Reshaping a helical minibinder against a bacterial STAS/SEC14 domain

The target was a STAS/SEC14 domain-containing protein from a Verrucomicrobiota bacterium, and the sequence used may represent just one domain of it.

Target sequence: MEILPDIQFHEDLHLIVWKPRGILDEAAVNKILADLVRREATAAKPFNRFCDLSAVESFHLTFKYVFHLALHRRLSYAGREPVKSAFYVTHPEAAHIVKIHALLTDFSPLDVKMFEERKAAAKWLGVPVESLTMP

Starting binder, a 71-residue design with two helices: SEKEELDEEYERLVRKLGFLLQMLVELIREKERNGEMNEEKYKKIVKKMAILIKMVEEIEEELEEVEEEEQ

This is the structural model for those sequences.
Amino acid sequence: MEILPDIQFHEDLHLIVWKPRGILDEAAVNKILADLVRREATAAKPFNRFCDLSAVESFHLTFKYVFHLALHRRLSYAGREPVKSAFYVTHPEAAHIVKIHALLTDFSPLDVKMFEERKAAAKWLGVPVESLTMP
Amino acid sequence: SEKEELDEEYERLVRKLGFLLQMLVELIREKERNGEMNEEKYKKIVKKMAILIKMVEEIEEELEEVEEEEQ
């Protein structure tokens, strides 16, 4: 049994890569947000994000949670430079949740986009596609 | 279809919530800058968001029922 990191920071690219596996629930999302807050507390600017949802087997996230998350993220980034959040999706349930997140963060510094190909996400983020692969 | 109509209403309500969130953030930032904000507007926005959240959750339940009946 091996526990691999599902989070990787690329300080040279100002990018976080996240690839959750199994059940994506509130605890998993809260954990990545806490890590991001800690890293951004000492960074000159927020990190761009790439989230690979292709290894998620099930989503345990309510609309109410996603709504409160959007409020919290809007307040955290209000008045700051735009942050790109790229989501790689391969399943309709993932696409649905990302669509809700994008709609609830519209008109905010969080620029959320969905991608069906990693190469397209890399181009949008301005990073090598190899940087989006988790070991 | 009934599913299509529910999906359209769902998306419409979520977009309204996104807009209300923007308005709420602007009020909170106004208070941070000026020490005060329009408290009546704040309360109206919070109440409207609560109503819309309930409506969205009701549509989610209706969508689950429609999908189960189609199986």

The site on the target was mostly helical. One stretch presented Phe63, Lys64, Phe67, Ala70, Leu71, Arg74 and Leu75, followed by Ala78 and Gly79 in a loop. Another presented His96, Lys99, Ile100, Leu103 and Leu104. All structures and binding outcomes here were computed, and none was measured. Each mutant was built on the best design so far and compared with it, and every swap refers to the binder.

The paired swaps Tyr10Phe and Met49Ile were predicted to be beneficial. In the binder's first helix, Phe10 lay against the target's His96 and Ile100 just as tyrosine had. In the second, Ile49 took over methionine's contact with target Phe67. Binder Glu11 also gained packing against target Lys99. Both swaps kept hydrophobic groups on largely hydrophobic partners, but neither could be credited alone. Both were carried forward.

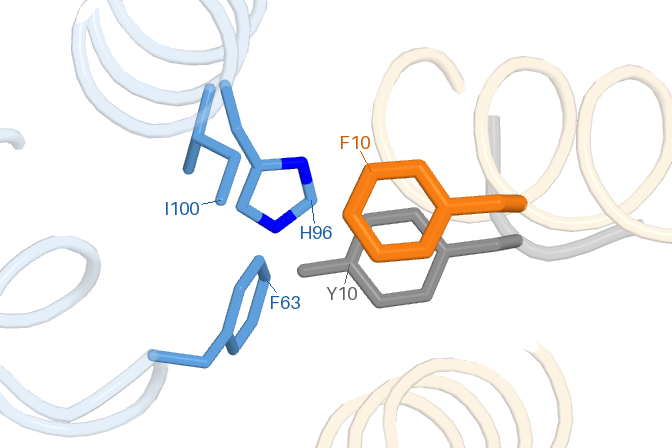
Tyr10Phe beside target Phe63, His96 and Ile100, with the old side chain gray, the new one orange and target residues blue. Dashes in these pictures mark polar contacts in a single prediction; the description keeps to bonds found in a majority of the models.

Combining Glu11Asp, Leu21Phe, Leu24Gln and Ile53Val was expected to hurt badly, and no reliable bound structure emerged. The shorter Asp11 may have struggled to keep the salt bridge to target Lys99, and a ring may have been too bulky where Leu21 had nestled among target Phe67, Leu71, Arg74 and Leu104. The other swaps thinned the hydrophobic cover over the target's Leu71, Phe63 and Phe67.

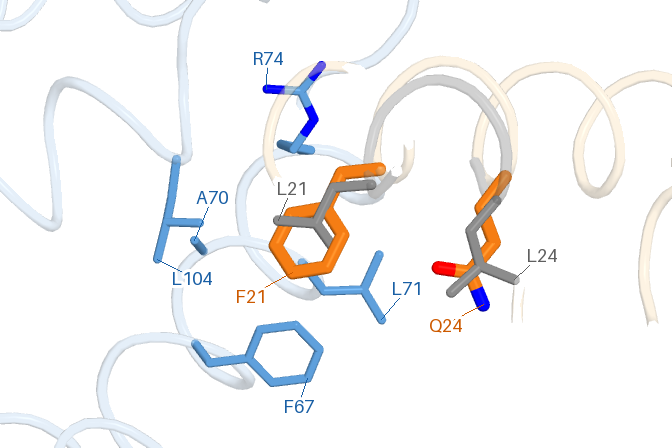
Leu21Phe and Leu24Gln with target Phe67, Ala70, Leu71, Arg74 and Leu104.

Leu21Gln on its own was computed to be favorable. Glutamine kept leucine's packing against target Phe67, Leu71 and Arg74, traded Leu104 for Ala70, and formed hydrogen bonds to Arg74 and the backbone of Phe67. Its amide can both donate and accept hydrogen bonds, which probably suited the polar groups in this otherwise oily spot. Nearby, binder Gln22 gained a hydrogen bond to Arg74, while binder Leu24 lost touch with Leu71. This mutant became the best design so far.

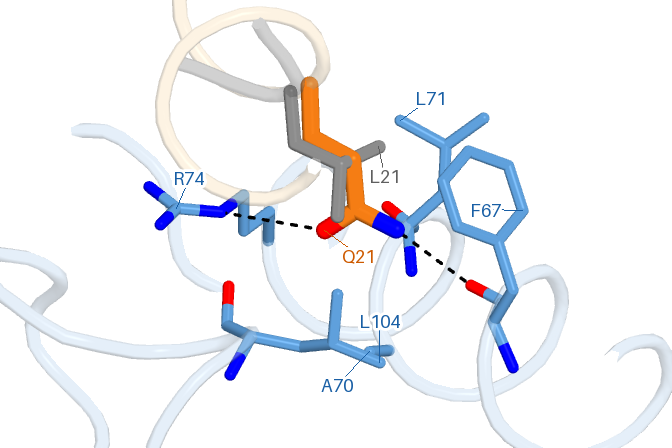
Leu21Gln among target Phe67, Ala70, Leu71, Arg74 and Leu104.

Glu57Ser, in the second helix, was predicted to be deleterious. Glutamate had only grazed target Phe63 and Lys64, and serine made no lasting contact. Binder Ile53 also lost its packing on Phe63. Serine's weaker preference for helices, or the loss of a negative charge near Lys64, could have been responsible.

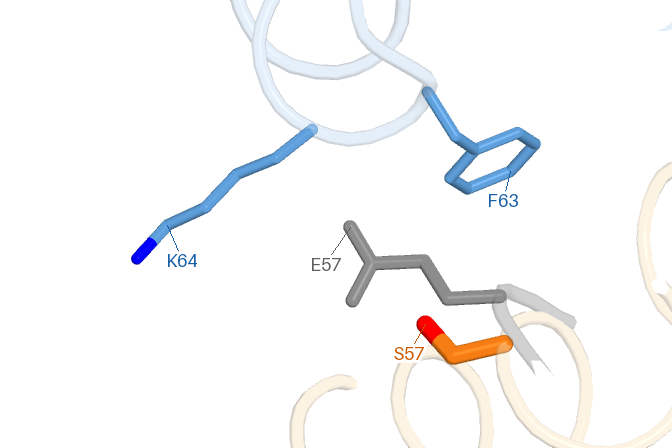
Glu57Ser near target Phe63 and Lys64.

Together, Phe10Tyr, Gln22Ala, Lys48Arg and Ile53Met were expected to help. Met53 lay against target Lys64 as well as isoleucine's partners, Phe63 and Phe67. The restored Tyr10 kept its place on target His96 and Ile100, and position 48 stayed clear of the target. Ala22 gave up the hydrogen bond to target Arg74, and the binder's Arg15 and Glu60 lost polar links to target Asp106 and His96, respectively. The contacts did not readily explain the gain, although alanine may have steadied the helix. All four swaps were kept.

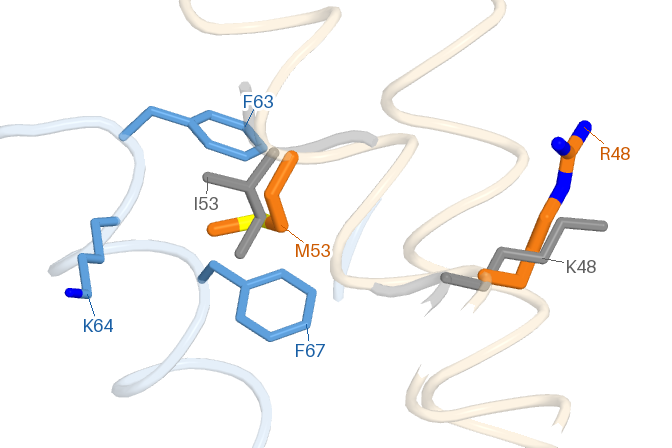
Ile53Met and Lys48Arg, with target Phe63, Lys64 and Phe67.

A mutant carrying Tyr10Trp, Gln21Val, Ala22Pro and Arg29Gln was computed to be strongly unfavorable. Trp10 added contact with target Lys99, but Val21 could not form glutamine's hydrogen bonds, and Gln29 only brushed target Ala78, where arginine had packed. Binder Val14 lost target Phe63 and Leu104, and the backbone of binder Gly18 lost its hydrogen bond to target Arg74. Proline may have distorted the first helix and contributed to these wider losses.

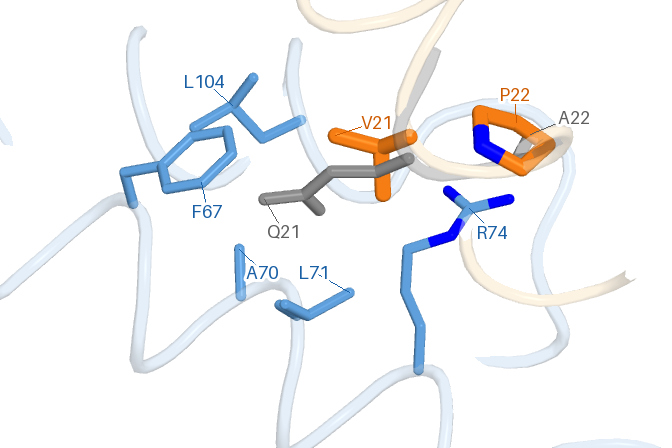
Gln21Val and Ala22Pro with target Phe67, Ala70, Leu71, Arg74 and Leu104.

The single swap Gln21Met was predicted to be highly deleterious. Methionine touched all of glutamine's target partners and reached Leu104 too, but the hydrogen bonds to Arg74 and the Phe67 backbone were gone. Because the side chains are similar in size, the result suggested that these bonds mattered more than extra hydrophobic contact.

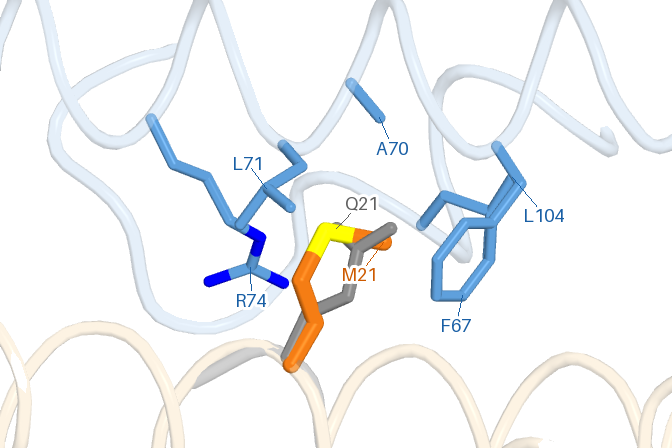
Gln21Met among target Phe67, Ala70, Leu71, Arg74 and Leu104.

Val25Ile with Ile49Ala was expected to hurt substantially. Ile25 added target Leu71 to valine's contacts with Arg74 and Leu75, whereas Ala49 scarcely reached target Phe67. Binder Gln21 also stopped packing on Arg74, and binder Met53 on Phe63. Uncovering Phe67 was a plausible cause, but so was crowding by the larger residue at 25.

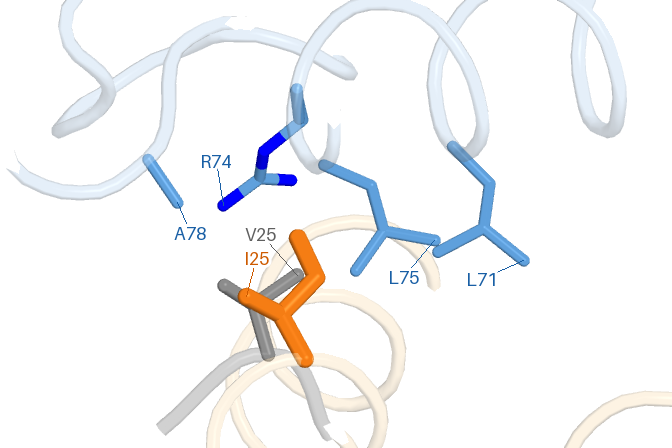
Val25Ile beside target Leu71, Arg74, Leu75 and Ala78.

Glu26Lys was predicted to be neutral. Neither side chain at this first-helix position made lasting contact with the target, which probably explained why reversing the charge mattered so little. The design kept Glu26.

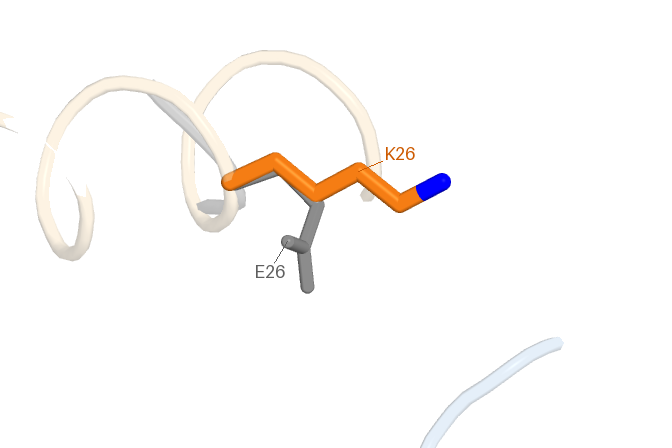
Glu26Lys, with no target residue close enough to be drawn.

The second-helix pair Val56Ile and Glu60Arg was computed to be unfavorable. Ile56 rested on target Phe63 as valine had, while Arg60 lost glutamate's faint contact with that ring. Binder Leu17 gained contact with target Leu104, so the packing offered no clear explanation. A new positive charge may have been unwelcome facing a site that already carried lysines and an arginine.

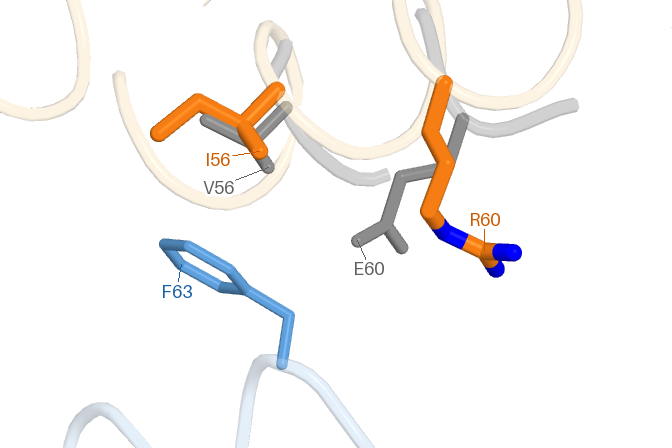
Val56Ile and Glu60Arg near target Phe63.

Phe19Met was expected to make no appreciable difference. Although it sat in the first helix amid interface residues, position 19 did not engage the target with either side chain. Binder Glu11 picked up contact with target Leu103 to no evident benefit, and Phe19 stayed.

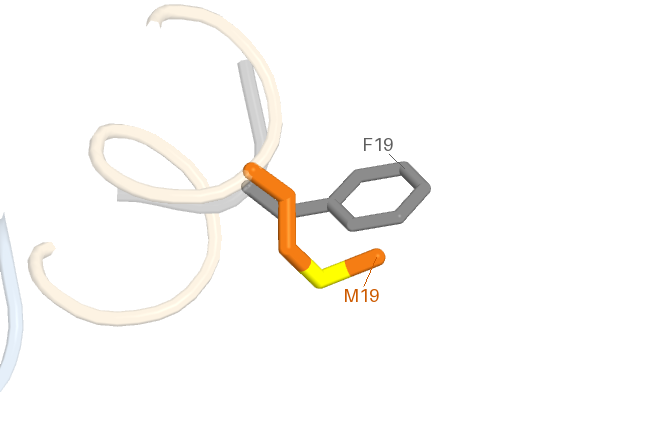
Phe19Met, with no target residue near enough to show.

For Val14Gly with Arg15Tyr, the predicted effect was severely deleterious, and the binder could not be placed with confidence. Val14 had fitted among target Phe63, Ile100, Leu103 and Leu104, and Arg15 had lain against Leu103. Glycine would leave a hollow in that hydrophobic cluster and loosen the helix, though the tyrosine may have contributed as well.

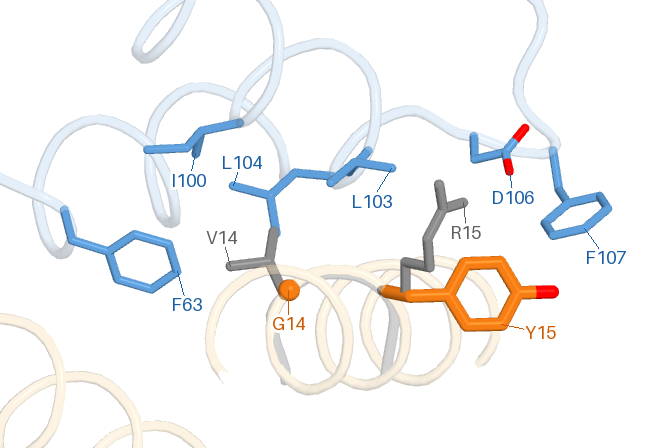
Val14Gly and Arg15Tyr laid onto the earlier design's pose, with target Phe63, Ile100, Leu103, Leu104, Asp106 and Phe107.

Introducing Gly18Asp and Ala22Pro was computed to be very unfavorable, again leaving no trustworthy bound structure. The backbone of Gly18 had accepted a hydrogen bond from target Arg74, a close approach that may have left little room for a side chain. Proline, one turn along, would also break the helix's own hydrogen bonding. Either swap could have been enough.

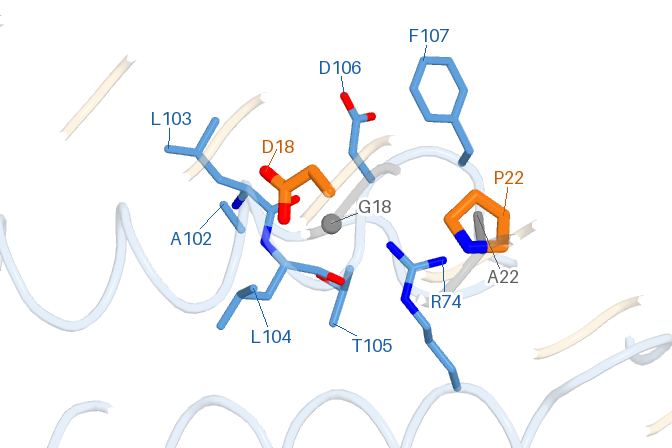
Gly18Asp and Ala22Pro overlaid on the earlier design's pose, near target Arg74 and residues Ala102 to Phe107.

Ala22Glu alone was expected to hurt. Alanine had hardly touched target Arg74, whereas glutamate formed a salt bridge with it, so the contacts did not account for the outcome. Perhaps the bridge failed to repay the cost of stripping water from the charges, or it competed with binder Gly18 and Gln21 for the same arginine.

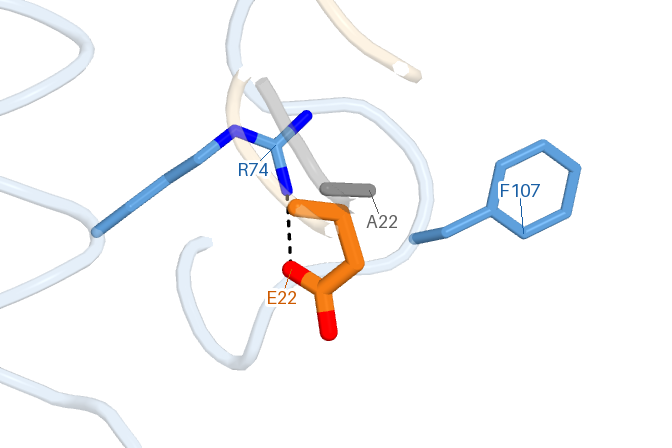
Ala22Glu beside target Arg74 and Phe107.

The combination of Leu17Tyr, Gln21Arg, Ala22Asp and Arg29Leu was predicted to be strongly deleterious and yielded no dependable model of the complex. Tyrosine may have been too large for Leu17's place against target Phe63 and Phe67, and Arg21 would bring a positive charge up to target Arg74. The other swaps added an acid near Arg74 and replaced the side chain resting on target Ala78, so no single cause could be identified.

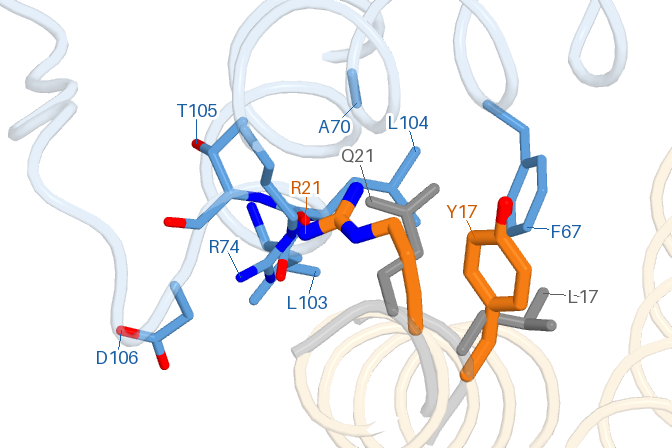
Gln21Arg and Leu17Tyr laid onto the earlier design's pose, with target residues including Phe67, Arg74 and Leu104.

Gln21Leu, Ala22Gln, Asn38Asp and Ile49Met together were computed to be highly unfavorable. Three of these swaps restored starting residues, while Asp38 sat in the binder's loop, away from the target. Met49 still packed on target Phe67, and Gln22 only skimmed target Arg74 and Phe107. Leu21 regained target Leu104 but lacked glutamine's hydrogen bonds, which was probably part of the cost, given the earlier single swaps there.

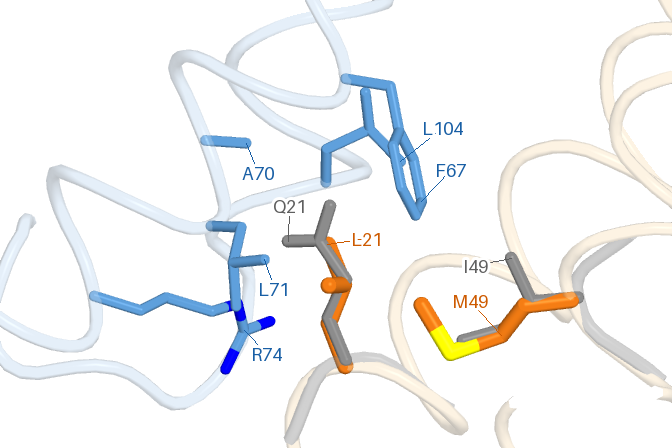
Gln21Leu and Ile49Met with target Phe67, Ala70, Leu71, Arg74 and Leu104.

Gln21Glu was predicted to be deleterious. Glutamate kept the same packing and formed a salt bridge with target Arg74, but it had no donor for the backbone of target Phe67. Its penalty was smaller than methionine's, suggesting that pairing with Arg74 was useful here but that the amide, which satisfied both partners, fitted best.

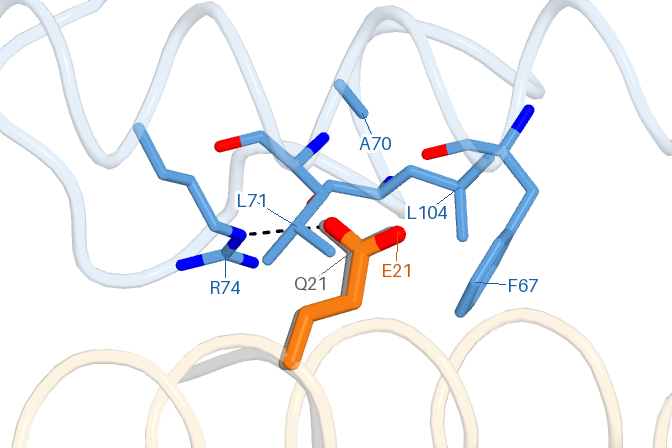
Gln21Glu among target Phe67, Ala70, Leu71, Arg74 and Leu104.

A mutant with Gln21Arg, Ala22Leu, Val25Leu and Val56Ile was expected to hurt greatly, and its position on the target was uncertain. Every swap enlarged a side chain, three of them around target Arg74 and the other against target Phe63. Crowding and charge repulsion were plausible causes, although Arg21 was never tested alone.

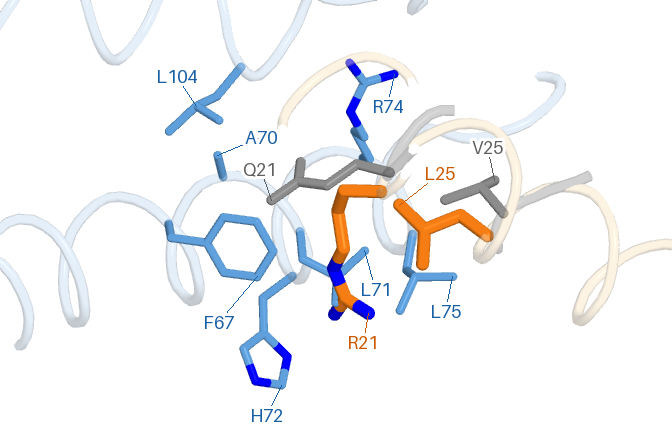
Gln21Arg and Val25Leu overlaid on the earlier design's pose, with target residues including Phe67, Leu71, Arg74 and Leu75.

Reverting with Met53Ile was computed to be neutral. Isoleucine lost contact with target Lys64 but still covered Phe63 and Phe67. This suggested that either hydrophobic residue would serve, and that Met53 had not by itself driven the gain of the mutant that introduced it. Methionine was retained.

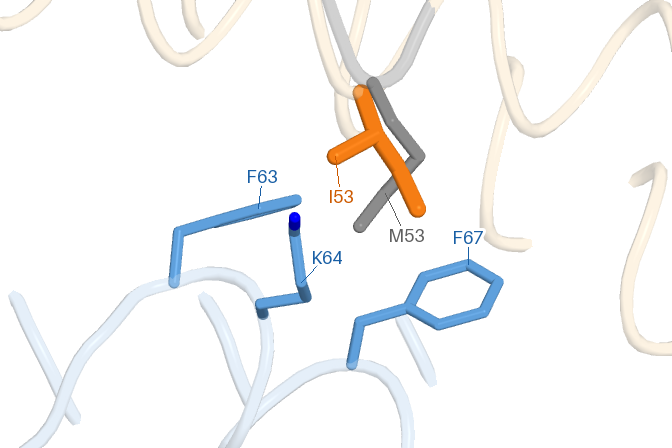
Met53Ile against target Phe63, Lys64 and Phe67.

The best design overall differed from the start by Leu21Gln, Gln22Ala, Lys48Arg, Met49Ile and Ile53Met. It was predicted to bind far better than the starting binder, with a confidently modelled interface.

Final binder sequence: SEKEELDEEYERLVRKLGFLQAMLVELIREKERNGEMNEEKYKKIVKRIAILMKMVEEIEEELEEVEEEEQ

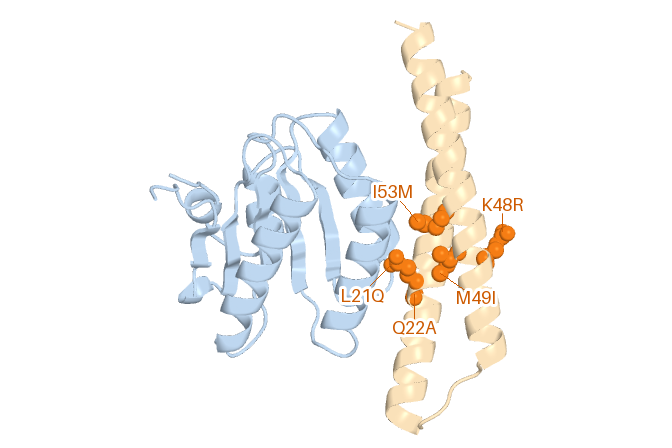
The whole final complex, with the target pale blue, the binder pale orange and side chains that differ from the start shown as orange spheres.

Against this target, the predictions favored hydrophobic packing around a precisely placed polar group. The binder's Val14, Leu17, Ile49, Val56 and either methionine or isoleucine at 53 covered the target's Phe63 and Phe67, with Val14 also reaching Ile100, Leu103 and Leu104. At one end, an aromatic residue at binder position 10 lay on target His96 and Ile100, while binder Glu11 paired with Lys99. At the other, binder Val25 and Ile28 covered target Leu75. The clearest preference was for glutamine at binder position 21, hydrogen-bonded to target Arg74 and the Phe67 backbone, with little bulk at the neighboring Gly18 and Ala22.

The predictions disfavored leucine, methionine or glutamate at 21, glutamate at 22 despite its salt bridge, and serine at 57. Less certainly, since these swaps came only in combinations, they argued against proline at 22, arginine at 21, aspartate at 18 and shrinking residues 14 or 49. Positions 19 and 26, clear of the target, tolerated the swaps tried but offered no predicted gain.